# Side-chain replacements in a nanobody against a response regulator receiver domain

The target is a response regulator receiver domain from Terriglobia.

Target sequence: MAKLLLAEDDEFSRDMLVRRLERSGYETLAAPDGREAWRLARLHRPDLILMDLDMPVMDGRTAIRKLKSDPLTSPIPIIVLTAHTSVEDVAGAVGAGCQAYEAKPIVFRRLLERIEGLLQAVRPE

Starting nanobody, numbered sequentially along the chain: QVQLVESGGGLVQAGGSLRLSCTASGRTDSLYIMAWFRQAPGKERDRVSAIDLEDGYAWYHDSVKGRFTISRDNAKNTVYLQMNSLKPEDTAVYYCAAKSKSSRRPSSYYDYWGQGTQVTVSS

Computed backbone of the complex, before any changes:
Amino acid sequence: MAKLLLAEDDEFSRDMLVRRLERSGYETLAAPDGREAWRLARLHRPDLILMDLDMPVMDGRTAIRKLKSDPLTSPIPIIVLTAHTSVEDVAGAVGAGCQAYEAKPIVFRRLLERIEGLLQAVRPE
Amino acid sequence: QVQLVESGGGLVQAGGSLRLSCTASGRTDSLYIMAWFRQAPGKERDRVSAIDLEDGYAWYHDSVKGRFTISRDNAKNTVYLQMNSLKPEDTAVYYCAAKSKSSRRPSSYYDYWGQGTQVTVSS
């Protein structure tokens, strides 16, 4: 069972997405900000991280940089969730090391397809 | 665009019940989340409950869990807040709010707001 980490500061959005991911067969950890996401990623070593860029305490771009600079967490694929999809915003997320992005509001079926695609890319045959 | 109209507020004794309604009109097919907020005098506006209009998943603030129930009637474009076991600290103006599928905004942002309905709980 793959383990996901979701970083999202809005409690309703976080709880709703966790519920949907768990019904889809994933074990899901949740963090309310980027600092907690980094702490939980080091402790639990999730298979993939969903990172909201719009968080107020530690923004998601800073959290991505920390995750990708830490040898314990740098191999973990990151999907960015964002309300901001300008060319500059997407390029910034790619430059920080994310593997994919999904625009808010989240289309859950498309999010699942991206998760499965990234998890398959890191698995042996 | 979308207009939200609340109703059902009023004065009630502690321990009593009220049912609030919020009816959406206009381009309601774009809505996917509706929520109830409240604002007491001198306090910030806080989210009390929210509901996903597609699958009915409901969320409640800890201060109201077990006492309040949010529900929806998608055919009438209406959400309800059943408020039981009311306490004086539930006294506030209650606002309905909604999120649009077409708006690219942070998760905490709501696109549309009603004008509010007063709930007063006397001891």

Every structure and outcome here is a computed prediction, and none comes from an experiment.

## Leucine in place of Arg104, threonine in place of Pro106

Both binder residues sit in CDR3. Arg104 grazes the target's Ala83, Ala103 and Lys104, and Pro106 grazes its Asp54, Ala83 and Lys104. Is predicted binding tightened or loosened?

Greatly loosened, by the look of it, so the starting design remains the current lead. The variant has no reliable pose. Such light contacts hardly explain the drop, though the proline may help shape the loop.

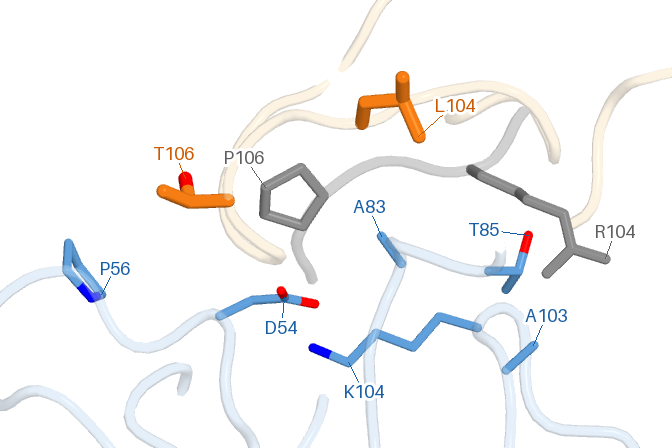
Leucine at 104 and threonine at 106 near target Asp54, Ala83, Ala103 and Lys104, with old side chains gray, new ones orange and target residues blue. In every panel, a dashed line is a polar contact in that particular model; the text counts only contacts that most of the models share.

## Asparagine in place of Asp52, leucine in place of Tyr57

In CDR2, Asp52 rests against Met16 of a target helix and forms a salt bridge with its Arg20. Tyr57 lies across Phe12, Asp15, Met16 and Arg19 of that helix. Is this variant a predicted upgrade or downgrade?

Neither; a sideways move. Asn52 keeps Met16, and Leu57 keeps all but Asp15. Both Asp52 and Asp55 of the binder lose their bridges to Arg20, and its Tyr32 leaves target Pro105, while its Ile33 gains Met16. The added hydrophobic contact may offset the losses, or the bridges may be worth little.

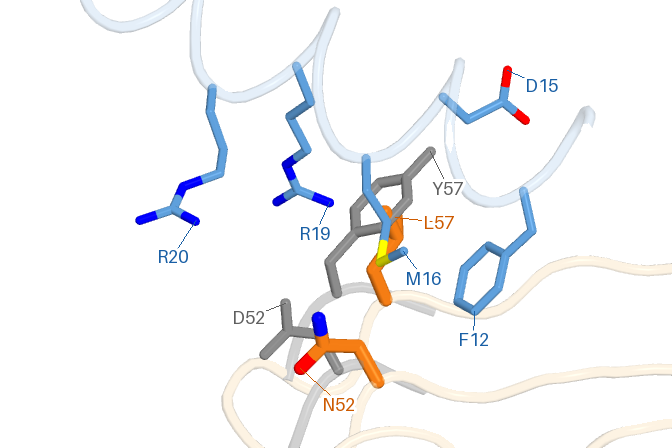
Asparagine at 52 and leucine at 57 beside target Phe12, Asp15, Met16, Arg19 and Arg20.

## Arginine in place of Tyr32, tryptophan in place of Tyr57

Tyr32, in CDR1, leans on the target's Pro105, while Tyr57 covers the helix from Phe12 to Arg19. Do these replacements weaken or strengthen the modelled grip?

They weaken it. Trp57 touches the same residues as the tyrosine, but the binder's Asp52 loses Met16. Arg32 gives up the proline and brings a positive charge near target Arg20. Repulsion, the bulkier ring or both could be responsible.

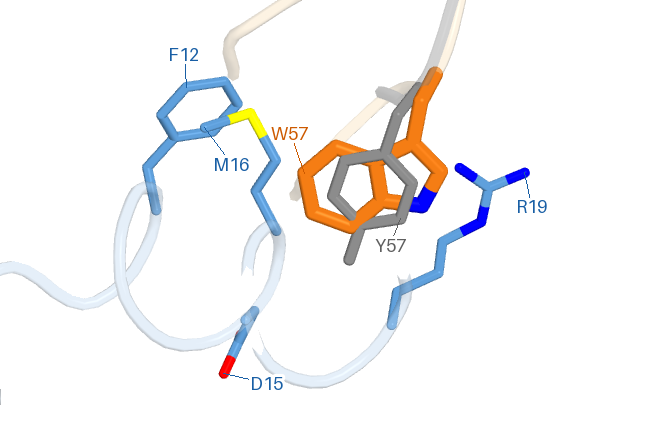
Tryptophan at 57 with target Phe12, Asp15, Met16 and Arg19.

## Arginine in place of Tyr32, glutamine in place of Lys101

Tyr32 sits against target Pro105, which Lys101 of CDR3 only brushes. In the prediction, does this pair help or hurt?

Neither. Arg32 again approaches the target's Arg20, and Gln101 brushes Pro105 as the lysine does. Since arginine at 32 is tolerated here, suspicion for the previous variant shifts toward its tryptophan, although the glutamine could be masking a cost.

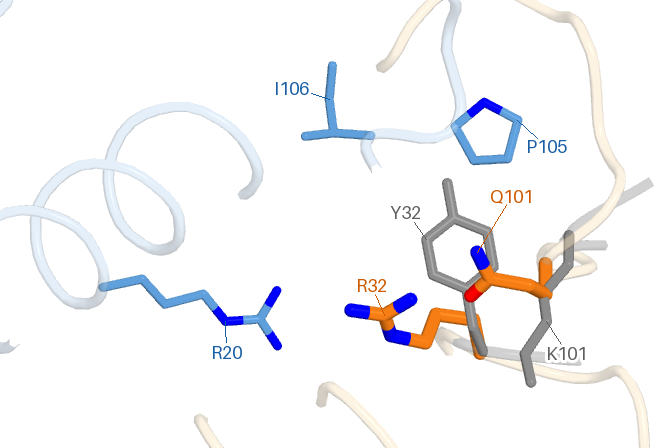
Arginine at 32 and glutamine at 101 with target Arg20, Pro105 and Ile106.

## Leucine in place of Tyr57, leucine in place of Ser107

Tyr57 covers the target helix. Ser107, in CDR3, hydrogen-bonds to the target's Glu8 and Lys104 and nestles against its Asp10. Put plainly, do two leucines help or harm predicted binding?

They harm it badly, leaving no dependable pose. Leucine at 57 is tolerated in an earlier variant, so position 107 is the likelier cause. A leucine there has no hydroxyl for hydrogen bonding and would put hydrophobic bulk among charged groups.

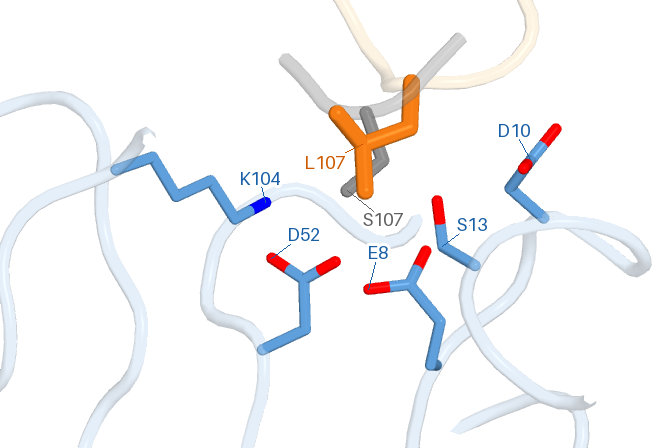
Leucine at 107 with target Glu8, Asp10, Ser13, Asp52 and Lys104.

## Serine in place of Asp55, arginine in place of Lys101

Asp55, in CDR2, forms a salt bridge with target Arg20, and Lys101 skims target Pro105. Is this variant worth synthesizing for tighter binding?

Yes, likely worth it: it is predicted to bind better and becomes the current lead. Arg101 settles against Pro105. Ser55 makes no lasting contact, and the binder's Asp52 also loses its bridge to Arg20. The broad guanidinium group lying on the proline plausibly outweighs those losses, but neither replacement is tested alone.

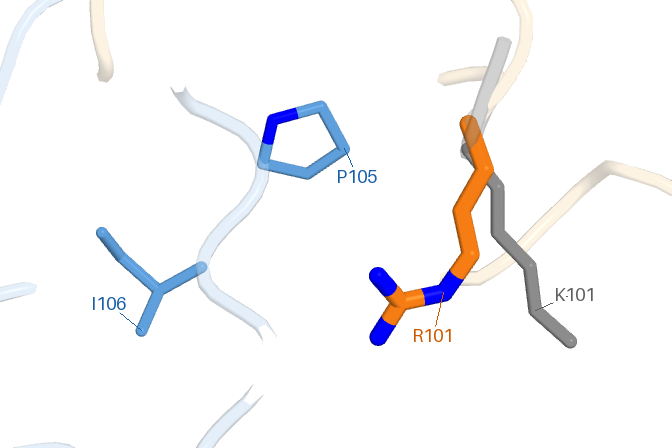
Arginine at 101 beside target Pro105 and Ile106.

## Isoleucine in place of Ser103, phenylalanine in place of Arg105

In the current lead's CDR3, Ser103 just reaches target Pro105, and Arg105 just reaches target Ala83 and Lys104. Is modelled binding tightened or loosened?

Sharply loosened, it appears, and no trustworthy pose emerges. The faint original contacts do not account for this. Two large hydrophobic side chains may disturb the conformation of this polar loop.

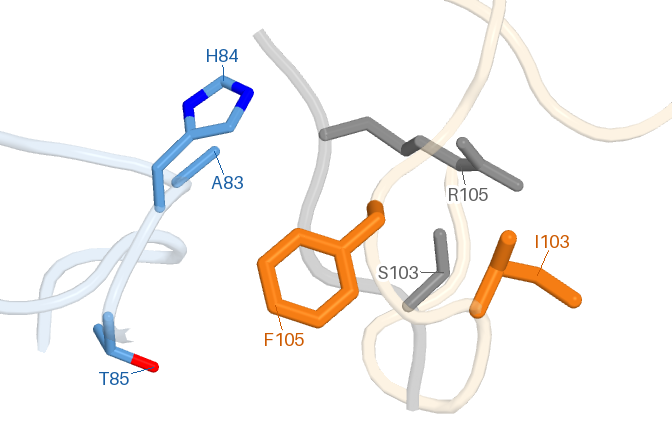
Isoleucine at 103 and phenylalanine at 105, laid onto the earlier design's pose, near target Ala83, His84 and Thr85.

## Tyrosine in place of Asp52, leucine in place of Pro106

The binder's Asp52 now rests on target Met16, and its Pro106 on target Asp54. For predicted binding, is this an upgrade or a downgrade?

A large downgrade. Tyr52 reaches Phe12 as well as Met16, and Leu106 keeps Asp54. New hydrogen bonds join binder Tyr57 to target Asp15 and, through backbone, binder Arg104 to target His84. Others vanish, between binder Trp59 and target Glu11 and between Arg104 and the backbone of target Lys104. The larger side chains may shift the binder out of its better fit.

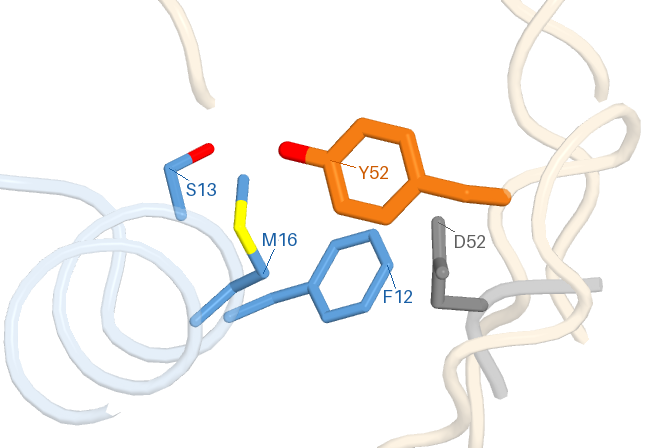
Tyrosine at 52 with target Phe12, Ser13 and Met16.

## Phenylalanine in place of Tyr57, glutamine in place of Arg104

In the current lead, Tyr57 contacts the target's Phe12, Met16 and Arg19, and Arg104 hydrogen-bonds to the backbone of target Lys104. Is the computed grip weakened or strengthened?

Neither; it is essentially unchanged. Phe57 keeps those helix contacts and adds Asp15, while Gln104 finds a different hydrogen bond, to target Thr85. The tyrosine hydroxyl seems dispensable, and one polar link may stand in for another.

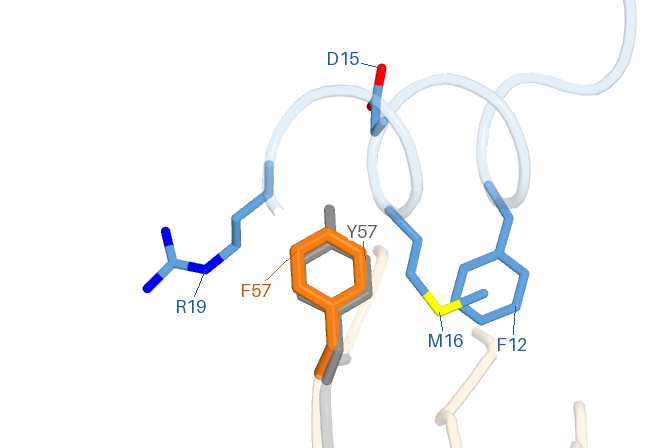
Phenylalanine at 57 with target Phe12, Asp15, Met16 and Arg19.

## Asparagine in place of Trp59, methionine in place of Arg104

Trp59, in CDR2, lies against the target's Glu11 and Phe12 and hydrogen-bonds to Glu11. Arg104 bonds to the backbone of target Lys104. Are these replacements expected to help or hurt?

They hurt severely, and the variant has no convincing pose. Asparagine cannot cover the surface that an indole ring does, and methionine cannot donate a side-chain hydrogen bond. Either loss could be decisive.

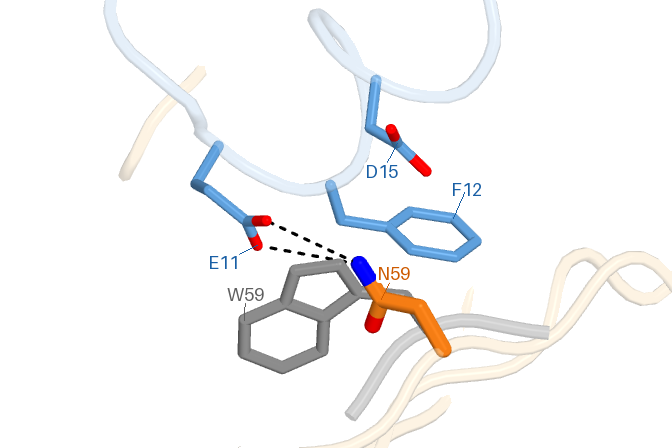
Asparagine at 59 with target Glu11, Phe12 and Asp15.

## Valine in place of Ile33, phenylalanine in place of Tyr57

Ile33, in CDR1, presses on target Phe12, and Tyr57 on Phe12, Met16 and Arg19. In plain terms, is predicted binding helped or harmed?

Helped, and this variant becomes the current lead, retaining Ser55 and Arg101. Val33 still meets Phe12, Phe57 again adds Asp15, and the binder's Arg104 gains contact with target Ala83. The smaller valine may let the helix seat more closely. Phe57 could also contribute, since its earlier neutral result includes a second replacement.

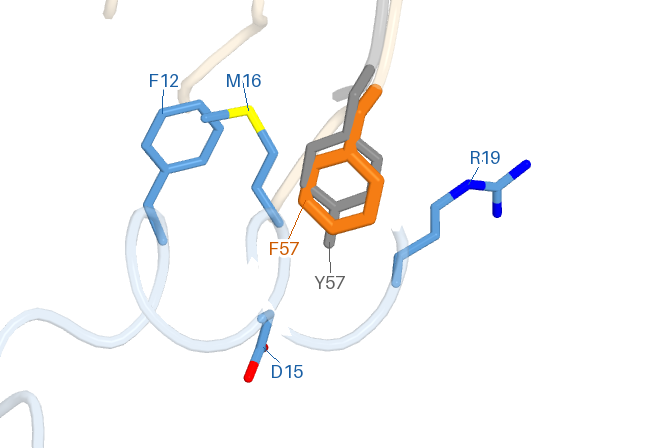
Phenylalanine at 57 alongside target Phe12, Asp15, Met16 and Arg19.

## Asparagine in place of Arg101, asparagine in place of Ser108

Arg101 lies on target Pro105, and Ser108, also in CDR3, grazes target Asp10. If tighter binding is the goal, is this variant worth making?

No, it is predicted to bind worse. Asn101 only brushes Pro105, and Asn108 does no more than the serine. The binder's Pro106 loses target Asp54, though its Arg104 gains target Ala103. Asparagine is probably too short to cover the proline as arginine does.

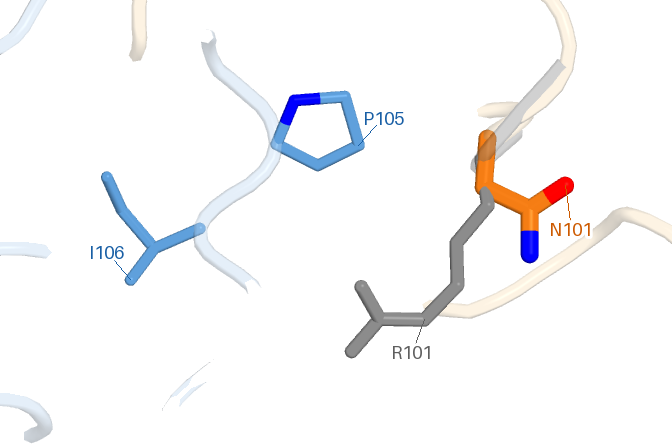
Asparagine at 101 near target Pro105 and Ile106.

## Serine in place of Asp52, aspartate in place of Ser55

The binder's Asp52 touches target Met16, while Ser55 has no stable partner. Does predicted binding tighten or loosen?

It tightens, by the look of it, making this the current lead. Ser52 lightly touches the target's Phe12, Met16 and Arg20, and the restored Asp55 bridges to Arg20 again. The acid seems better placed at 55, while serine may spare the hydrophobic Phe12 and Met16 a nearby charge. The two effects cannot be separated.

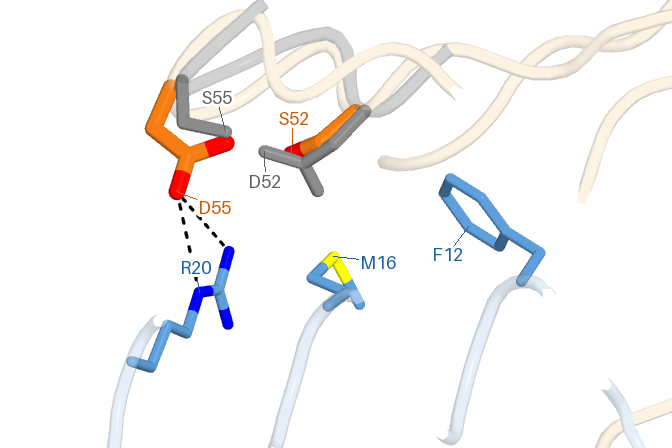
Serine at 52 and aspartate at 55 with target Phe12, Met16 and Arg20.

## Asparagine in place of Arg104, arginine in place of Ser107

Arg104 bonds to the backbone of target Lys104. Ser107 bonds to the target's Glu8 and Lys104 and touches its Asp10. Is the variant an upgrade or a downgrade in modelled binding?

A steep downgrade. Arg107 forms salt bridges with the target's Glu8 and Asp52 and meets its Asp54, but also comes close to the positive Lys104. Asn104 holds no steady contact, perhaps being too short to reach a partner. The new bridges apparently cannot repay the repulsion and lost hydrogen bonds.

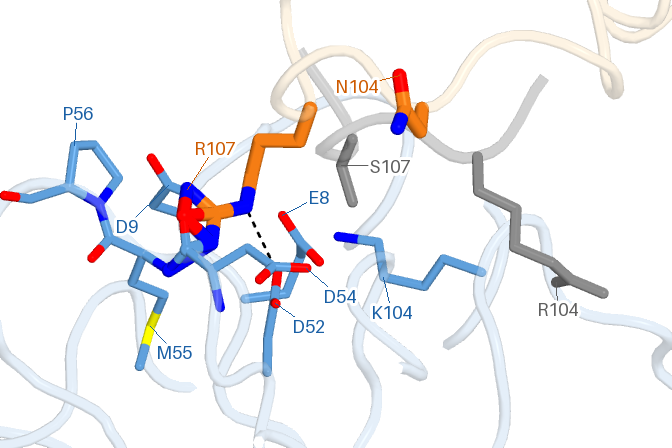
Asparagine at 104 and arginine at 107 with target Glu8, Asp52, Asp54 and Lys104.

## Leucine in place of Ser52, threonine in place of Ser107

Ser52 skims the target's Phe12, Met16 and Arg20, and Ser107 sits among its Glu8, Asp10 and Lys104. Does this pair weaken or strengthen the predicted grip?

It weakens it greatly. Leu52 rests on Met16. Thr107 touches Glu8 and Asp10 and keeps the hydrogen bond to Lys104, but loses the one to Glu8. The binder's Arg101 and Arg104 also lose their bonds to the backbone of target Ile106 and Lys104, respectively. Extra bulk at either site may nudge CDR3 out of position.

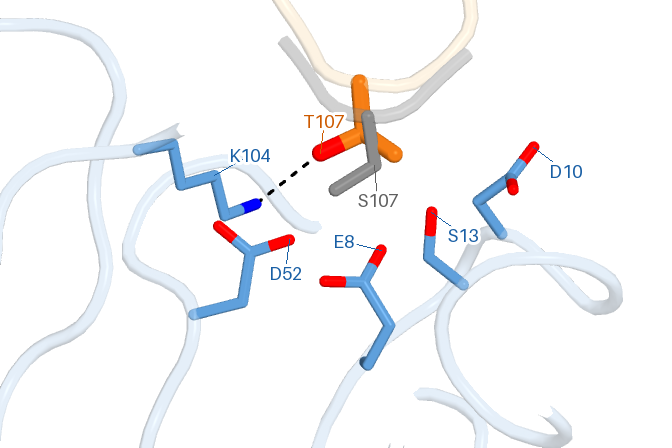
Threonine at 107 with target Glu8, Asp10, Ser13, Asp52 and Lys104.

## Phenylalanine in place of Pro106, methionine in place of Ser108

Pro106 sits against target Asp54, and Ser108 lightly touches target Asp10. By prediction, do these replacements help or hurt?

They hurt. Met108 makes fuller contact with Asp10, but Phe106 only grazes the target's Asp54, Ala83 and Lys104. Hydrophobic groups are poor partners for these acids, and the loop probably misses the proline's rigidity.

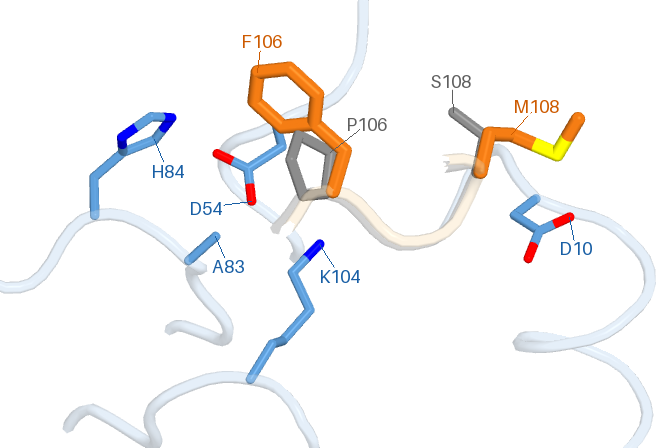
Phenylalanine at 106 and methionine at 108 with target Asp10, Asp54, Ala83, His84 and Lys104.

## The resulting design and what the target favors

The best design overall carries valine in place of Ile33, serine in place of Asp52, phenylalanine in place of Tyr57 and arginine in place of Lys101, with Asp55 restored. It has a confidently modelled interface and is predicted to bind far better than the starting nanobody.

Final sequence: QVQLVESGGGLVQAGGSLRLSCTASGRTDSLYVMAWFRQAPGKERDRVSAISLEDGFAWYHDSVKGRFTISRDNAKNTVYLQMNSLKPEDTAVYYCAAKSRSSRRPSSYYDYWGQGTQVTVSS

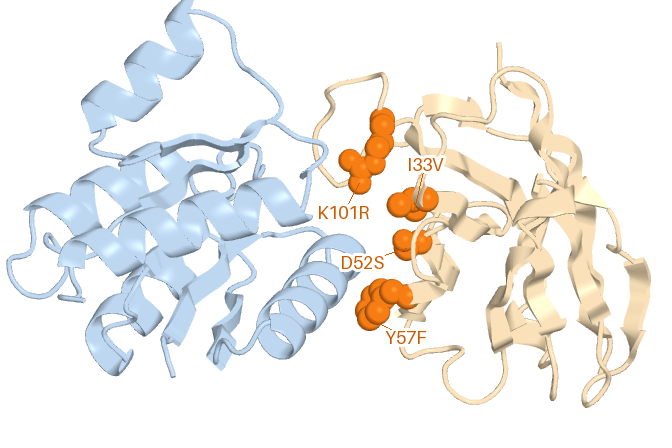
The whole final complex, with the target pale blue, the binder pale orange and side chains that differ from the start as orange spheres.

On the target helix, the predictions favor a hydrophobic cover for Phe12, supplied by the binder's Val33, Ala50, Phe57 and Trp59, with Phe57 extending over Met16 and Arg19. They favor a small residue at 52, where both variants with bulky side chains fare badly. Charges complete the edges: the binder's Glu54 and Asp55 pair with target Arg20, and its framework Arg47 with target Asp10.

In CDR3, they favor arginine at 101, which joins Tyr32 on target Pro105 and bonds to the backbone of target Ile106. Position 104 appears to need a long hydrogen-bonding side chain, arginine or glutamine. Proline suits 106, and serine suits 107, where a small hydroxyl bridges the target's Glu8 and Lys104.

The predictions argue against hydrophobic replacements along binder positions 103 to 108, anything larger than serine at 107, and giving up Trp59. Because every variant changes two residues, these preferences are inferences, firmest where they recur with different partners.